# Mutating a minibinder against D,D-heptose 1,7-bisphosphate phosphatase

The target was D,D-heptose 1,7-bisphosphate phosphatase from a Gammaproteobacteria bacterium.

Target sequence: MPKLVILGRDGVINERREGGVETAEDWVPIEGSLEAIARLNHAGVLVALASNQPGVGDGRLPVHELNRIHGRLQQALARVGGHVDGIFFCPHSADAGCSCRKPAPGLLRSAALRLSVALDRVPVIGDSACDVGAAQAARARPCLVRTGRGERTLAESPDLGSACRVFADLGEAVEQILAVRPVP

Starting minibinder: MRLEEVEDEELGLRWLVAEFVDPNGHRFEIVALFSDDPEENRKIREEFLELLEFFEDYLRRRRRRR

Predicted starting complex, target first:
Amino acid sequence: MPKLVILGRDGVINERREGGVETAEDWVPIEGSLEAIARLNHAGVLVALASNQPGVGDGRLPVHELNRIHGRLQQALARVGGHVDGIFFCPHSADAGCSCRKPAPGLLRSAALRLSVALDRVPVIGDSACDVGAAQAARARPCLVRTGRGERTLAESPDLGSACRVFADLGEAVEQILAVRPVP
Amino acid sequence: MRLEEVEDEELGLRWLVAEFVDPNGHRFEIVALFSDDPEENRKIREEFLELLEFFEDYLRRRRRRR
């Protein structure tokens, strides 16, 4: 059982929106995802988010709306007995050349440093090729869910199905992660 | 609950951080990013304080039901 799981936000925890989730009202959780996070919490596994939020840098997502989305996410989790232990995001435009935007490993490394966990056994669960790429660059364990863009990601890059573990949704991913037998 | 303002030099960001402890003893953080606009930052602080009240009330209720 890992000490930390790192999750993408859109398409993993909440439904994707065309153009991005740009208001708190547009943030809608995927069925089962919040409960899956609560199961990780109760198992003593740390949970961090790592998301690309280019709408901030592009001027499409005001900072106060991003804050409201993150607050709504944490409030919704609290209502099912869960929480995330850290939220990491890249606010830069896609073409800014920053070190944090996935597939660069910067967000994953920041989460590892803040939470004091080595990445080599950390599952990184996303719905896109950039999530797999970030995990590979950080030498973490890439996982893909079919929710969000996941089906499209697999269709566009079929080799990813052999490069990482694939799950129907976050609920299945967490169920399998927690099914690891304890060492006697 | 501990509240502070933090600057992340690597990401070039400033934010508010409040630290809580859940019923299992795990620490977690609630954060809000600052913008470049002072008026927006006033609203950000106000909304952040409201969010903290939610969590203080929520955790207080959880402890009574333990």

All structures and binding effects described here were computed, and none should be taken as an experimental result.

## Trial 1

L13→Y/S35→F was predicted to bind more weakly than the starting design. L13, on the binder's second strand, had rested on the target's P91, and S35, in a loop, on the target's V63. The mutant could not be placed reliably. Aromatic rings may have crowded these contacts, though either mutation could have been responsible.

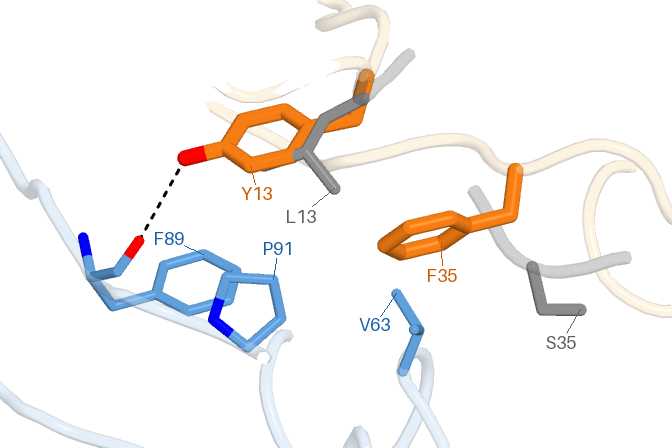
L13→Y/S35→F near target residues V63, F89 and P91, with old side chains in gray, new ones in orange and target residues in blue. Each close-up shows one of several predicted models, with close polar atoms joined by dashes; the description keeps to bonds found in a majority of the models.

## Trial 2

E29→Y/A32→T was expected to hurt binding. On the binder's third strand, E29 had formed a salt bridge with the target's R114 and a backbone hydrogen bond to its Q74, while A32 lay against its N67. No dependable pose emerged. Tyrosine cannot supply the charge for that salt bridge, a plausible cost that was not separable from the threonine's effect.

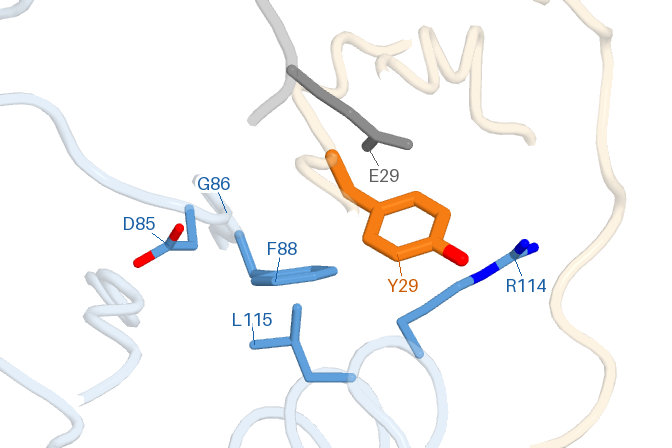
E29→Y with target residues D85, G86, F88, R114 and L115.

## Trial 3

A32→Q alone gave what was expected to be a weaker binder. A methyl group against the target's N67 became a flexible amide, and the binding geometry turned uncertain. Glutamine could in principle hydrogen-bond to asparagine, but the result suggested that this spot did not readily accommodate the polar side chain.

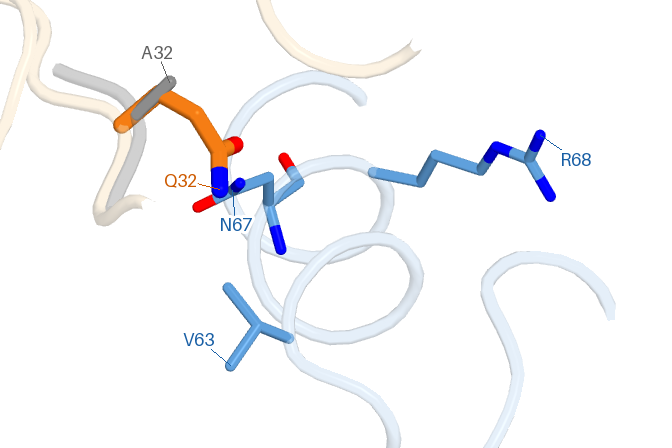
A32→Q, laid onto the earlier design's pose, with target residues V63, N67 and R68.

## Trial 4

With V17→E/L51→T, predicted binding weakened. V17, on the second strand, had only grazed the target's R114, whereas L51, on the binder's helix, had covered the target's G71 and Q75. The mutant's position was unresolved. Glycine leaves room for a partner's side chain, and short, polar threonine may have filled it poorly, although the new glutamate could also have contributed.

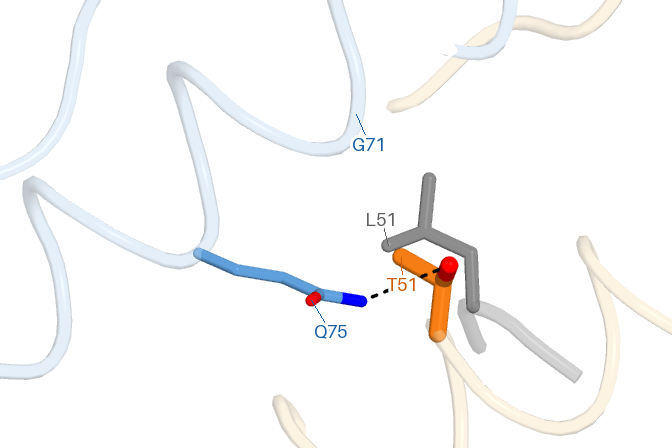
L51→T with target residues G71 and Q75.

## Trial 5

L51→V/F55→M was also predicted to bind more weakly. These residues, a helical turn apart, had together covered the target's G71, Q74, Q75 and A78. The model found no convincing arrangement for the mutant. Both replacements were hydrophobic, so the loss perhaps reflected shape: valine has less reach than leucine, and methionine lacks phenylalanine's flat face.

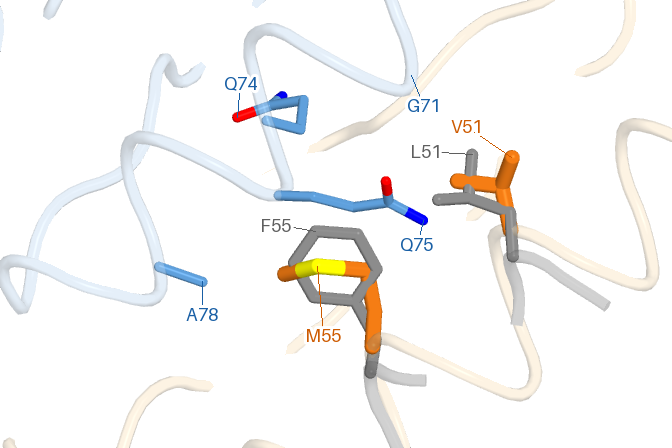
L51→V/F55→M with target residues G71, Q74, Q75 and A78.

## Trial 6

E10→Q/V31→R was expected to be a stronger binder and became the parent sequence. Neither original residue had touched the target consistently. Afterwards Q10, in a loop, brushed the target's S99, and R31, on the third strand, sat near the target's R114, a normally unfavorable pairing of positive charges. The binder's W15 also gained packing against the target's F89. That aromatic contact may have helped, but the mutated residues' own contacts did not explain the gain.

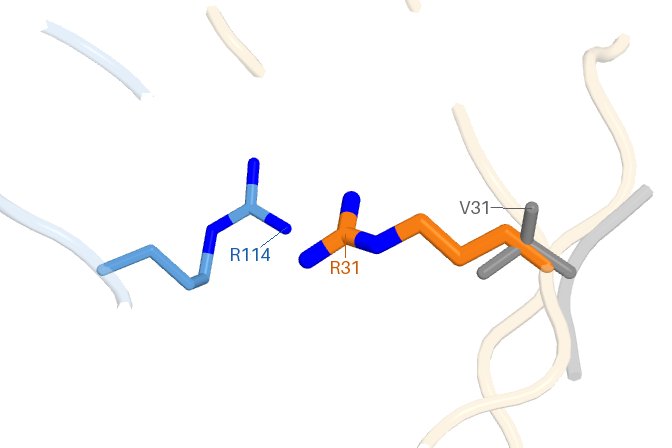
V31→R with target residue R114.

## Trial 7

E47→D was predicted to bind more tightly and was carried forward. On the binder's helix, E47 had formed a salt bridge with the target's R68. Aspartate kept the bridge and also packed against the arginine, suggesting that an acid one methylene shorter fitted more snugly. The gain came even though the binder's F55 lost contact with the target's Q75.

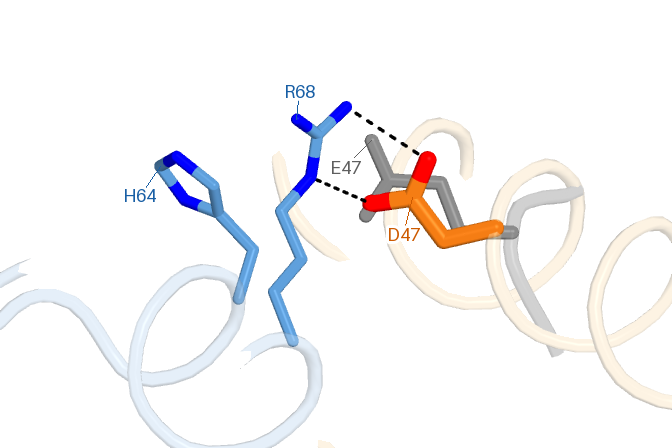
E47→D with target residues H64 and R68.

## Trial 8

A32→M/L51→V was expected to hurt binding badly. M32 lay against the target's N67, as alanine had. V51, however, lost the target's Q75 and scarcely reached its G71. The binder's E40 gained packing on the target's V63, evidently without compensating. Lost coverage at position 51 was the likeliest cause, though methionine could not be excluded.

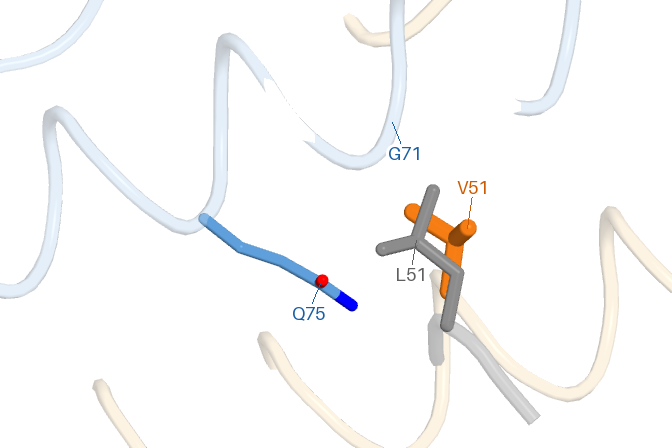
L51→V with target residues G71 and Q75.

## Trial 9

For E29→L/L33→R, the prediction was much weaker binding. E29 had paired with the target's R114, and L33, further along the third strand, had packed on the target's V63 and F89 while its backbone hydrogen-bonded to N67 of the target. The mutant had no trustworthy pose. Removing a salt bridge and putting a charge into a hydrophobic patch could each have been costly.

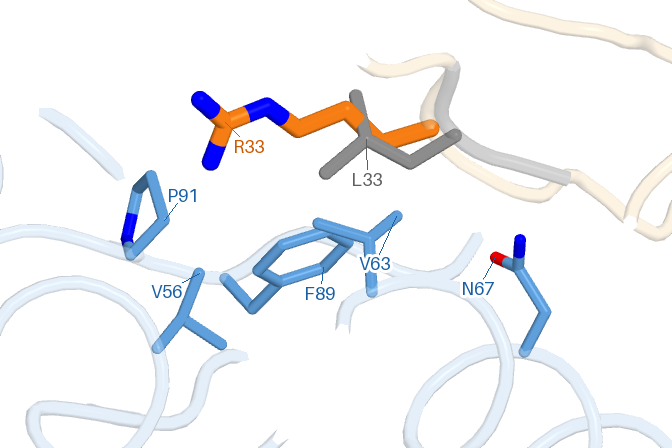
L33→R, laid onto the earlier design's pose, with target residues V56, V63, N67, F89 and P91.

## Trial 10

F54→I/Y58→M was expected to be a far weaker binder. In the parent sequence's helix, F54 had lain across the target's Q75 and R79, and isoleucine retained only Q75. Y58 had packed on the target's A78 and hydrogen-bonded to its backbone, while methionine kept just the packing. The backbone bond from the binder's E29 to the target's Q74 also disappeared. Losing two rings probably thinned the packing here, but their separate contributions were unknown.

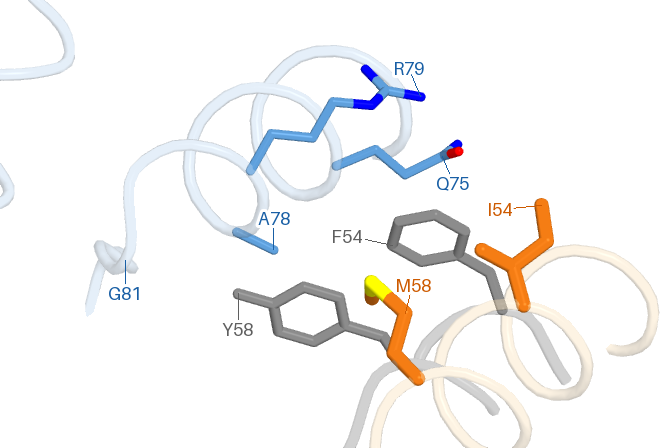
F54→I/Y58→M with target residues Q75, A78, R79 and G81.

## Trial 11

E40→Q/K43→R, both on the helix, was predicted to bind much more weakly. Yet Q40 preserved glutamate's hydrogen bonds to the backbone of the target's V63 and H64, along with its hydrogen bond and packing to H64 itself. R43 packed on that histidine as lysine had, and no longer sat near the like charge of the target's R68. The binder's E29 again lost its backbone bond to the target's Q74.

These contacts hardly explained so large a drop. One possibility was charge: the target's V63 and H64 begin a helix, where exposed backbone NH groups tend to favor a carboxylate over a neutral amide.

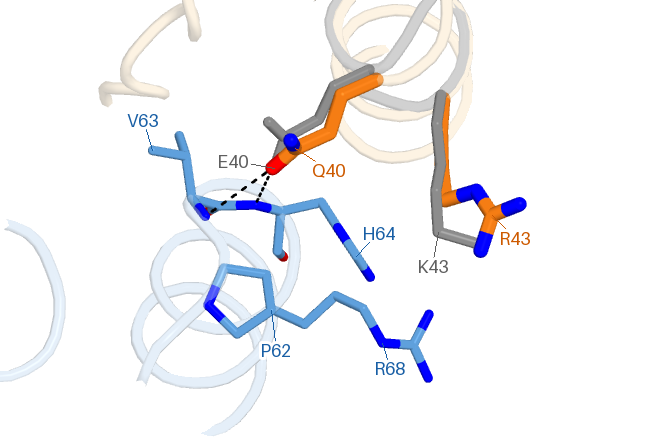
E40→Q/K43→R with target residues P62, V63, H64 and R68.

## Trial 12

A32→F/Y58→D was expected to help, and it became the new parent sequence. F32 packed on the target's N67, perhaps offering the amide a broad, flat surface that alanine, threonine, glutamine and methionine could not. D58 gave up tyrosine's hydrogen bond and only skimmed the target's A78, while the binder's F54 lost the target's R79.

Neither mutation was tested alone, so the credit could not be assigned. Still, those two lost contacts were dispensable here, which made them less persuasive explanations for trial 10.

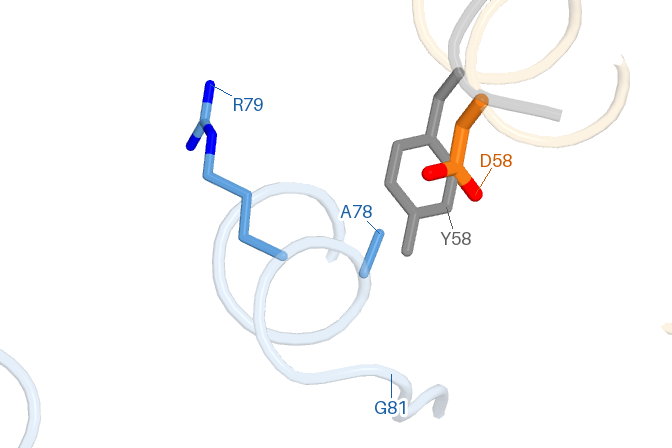
Y58→D with target residues A78, R79 and G81.

## Trial 13

L52→V/D58→E left predicted binding essentially unchanged and was not kept. Neither leucine nor valine at helix position 52 engaged the target steadily, and E58 skimmed the target's A78 just as aspartate had. The binder's R62 gained a hydrogen bond to that alanine's backbone without evident benefit. Both positions appeared peripheral enough to tolerate conservative changes.

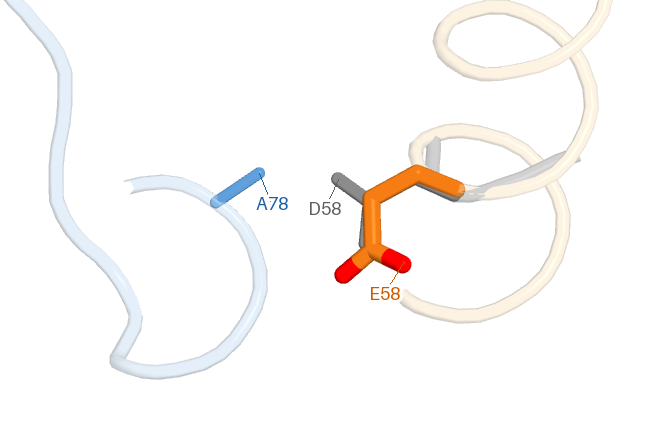
D58→E with target residue A78.

## Trial 14

L51→R/F54→H was expected to be a much weaker binder. L51 had covered the target's G71 and Q75, and F54 its Q75 and A78. No reliable complex was obtained for the mutant. Charged and polar replacements probably disrupted this nonpolar packing, and arginine may also have been repelled by the target's nearby arginines.

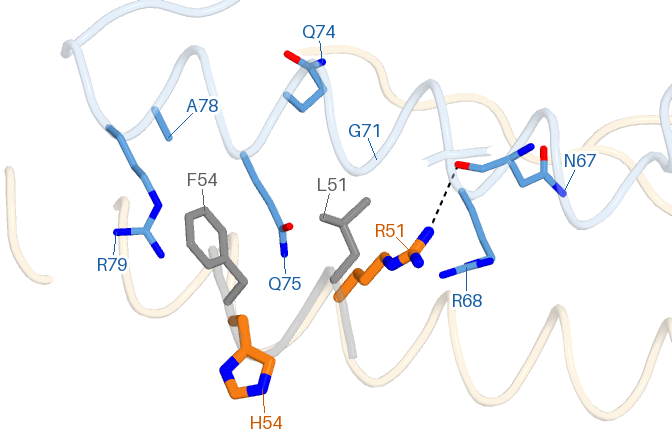
L51→R/F54→H with target residues N67, R68, G71, Q74, Q75, A78 and R79.

## Trial 15

E40→Q/I44→W was predicted to hurt binding severely. E40 had hydrogen-bonded to the target's V63 and H64, and I44, one helical turn along, had packed on that histidine. The mutant's placement was uncertain. Tryptophan may have been too bulky, but E40→Q was shared with trial 11, so losing the acid remained a suspect too.

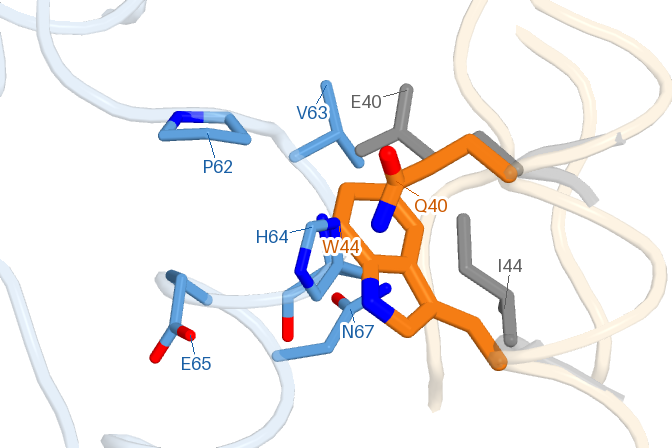
E40→Q/I44→W, laid onto the earlier design's pose, with target residues P62, V63, H64, E65 and N67.

## The final design

The best design came from trial 12 and carried E10→Q/V31→R/A32→F/E47→D/Y58→D. It was predicted to bind far more tightly than the starting design, with a confidently modelled interface.

Final sequence: MRLEEVEDEQLGLRWLVAEFVDPNGHRFEIRFLFSDDPEENRKIREDFLELLEFFEDDLRRRRRRR

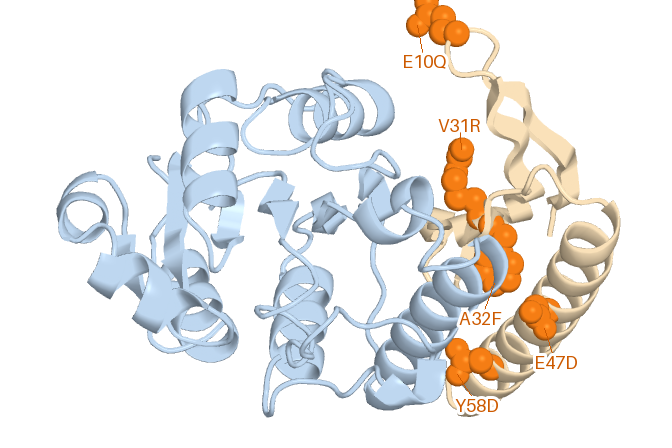
The final complex, with the target in pale blue, the binder in pale orange and side chains that differ from the start as orange spheres.

## What the predictions favored

The preferred binder laid its third strand and helix along the target's helix from V63 to R79. On the helix, the predictions favored full-sized hydrophobic residues: L51 over the target's G71 and Q75, F54 over its Q75 and A78, and F55 over its Q74 and A78. On the strands, L33 covered the target's V63 and F89, W15 added to the F89 contact, and F32 lay against the target's N67. The binder's F28 and I30, never mutated, packed on the target's H83 and Q74, respectively.

Three acids complemented this packing: E29 at the target's R114, D47 at its R68, and E40 at its V63 and H64, where the binder's K43 and I44 also packed on the histidine. Aspartate over glutamate at position 47 was the only improvement isolated by a single mutation. Position 58 needed no aromatic ring in the final design.

The predictions argued against glutamine at 32 and, less firmly because these mutations came in pairs, against neutralizing 29 or 40, charging 33, shortening or charging 51, replacing the rings at 54 and 55, and adding bulk at 13, 35 or 44.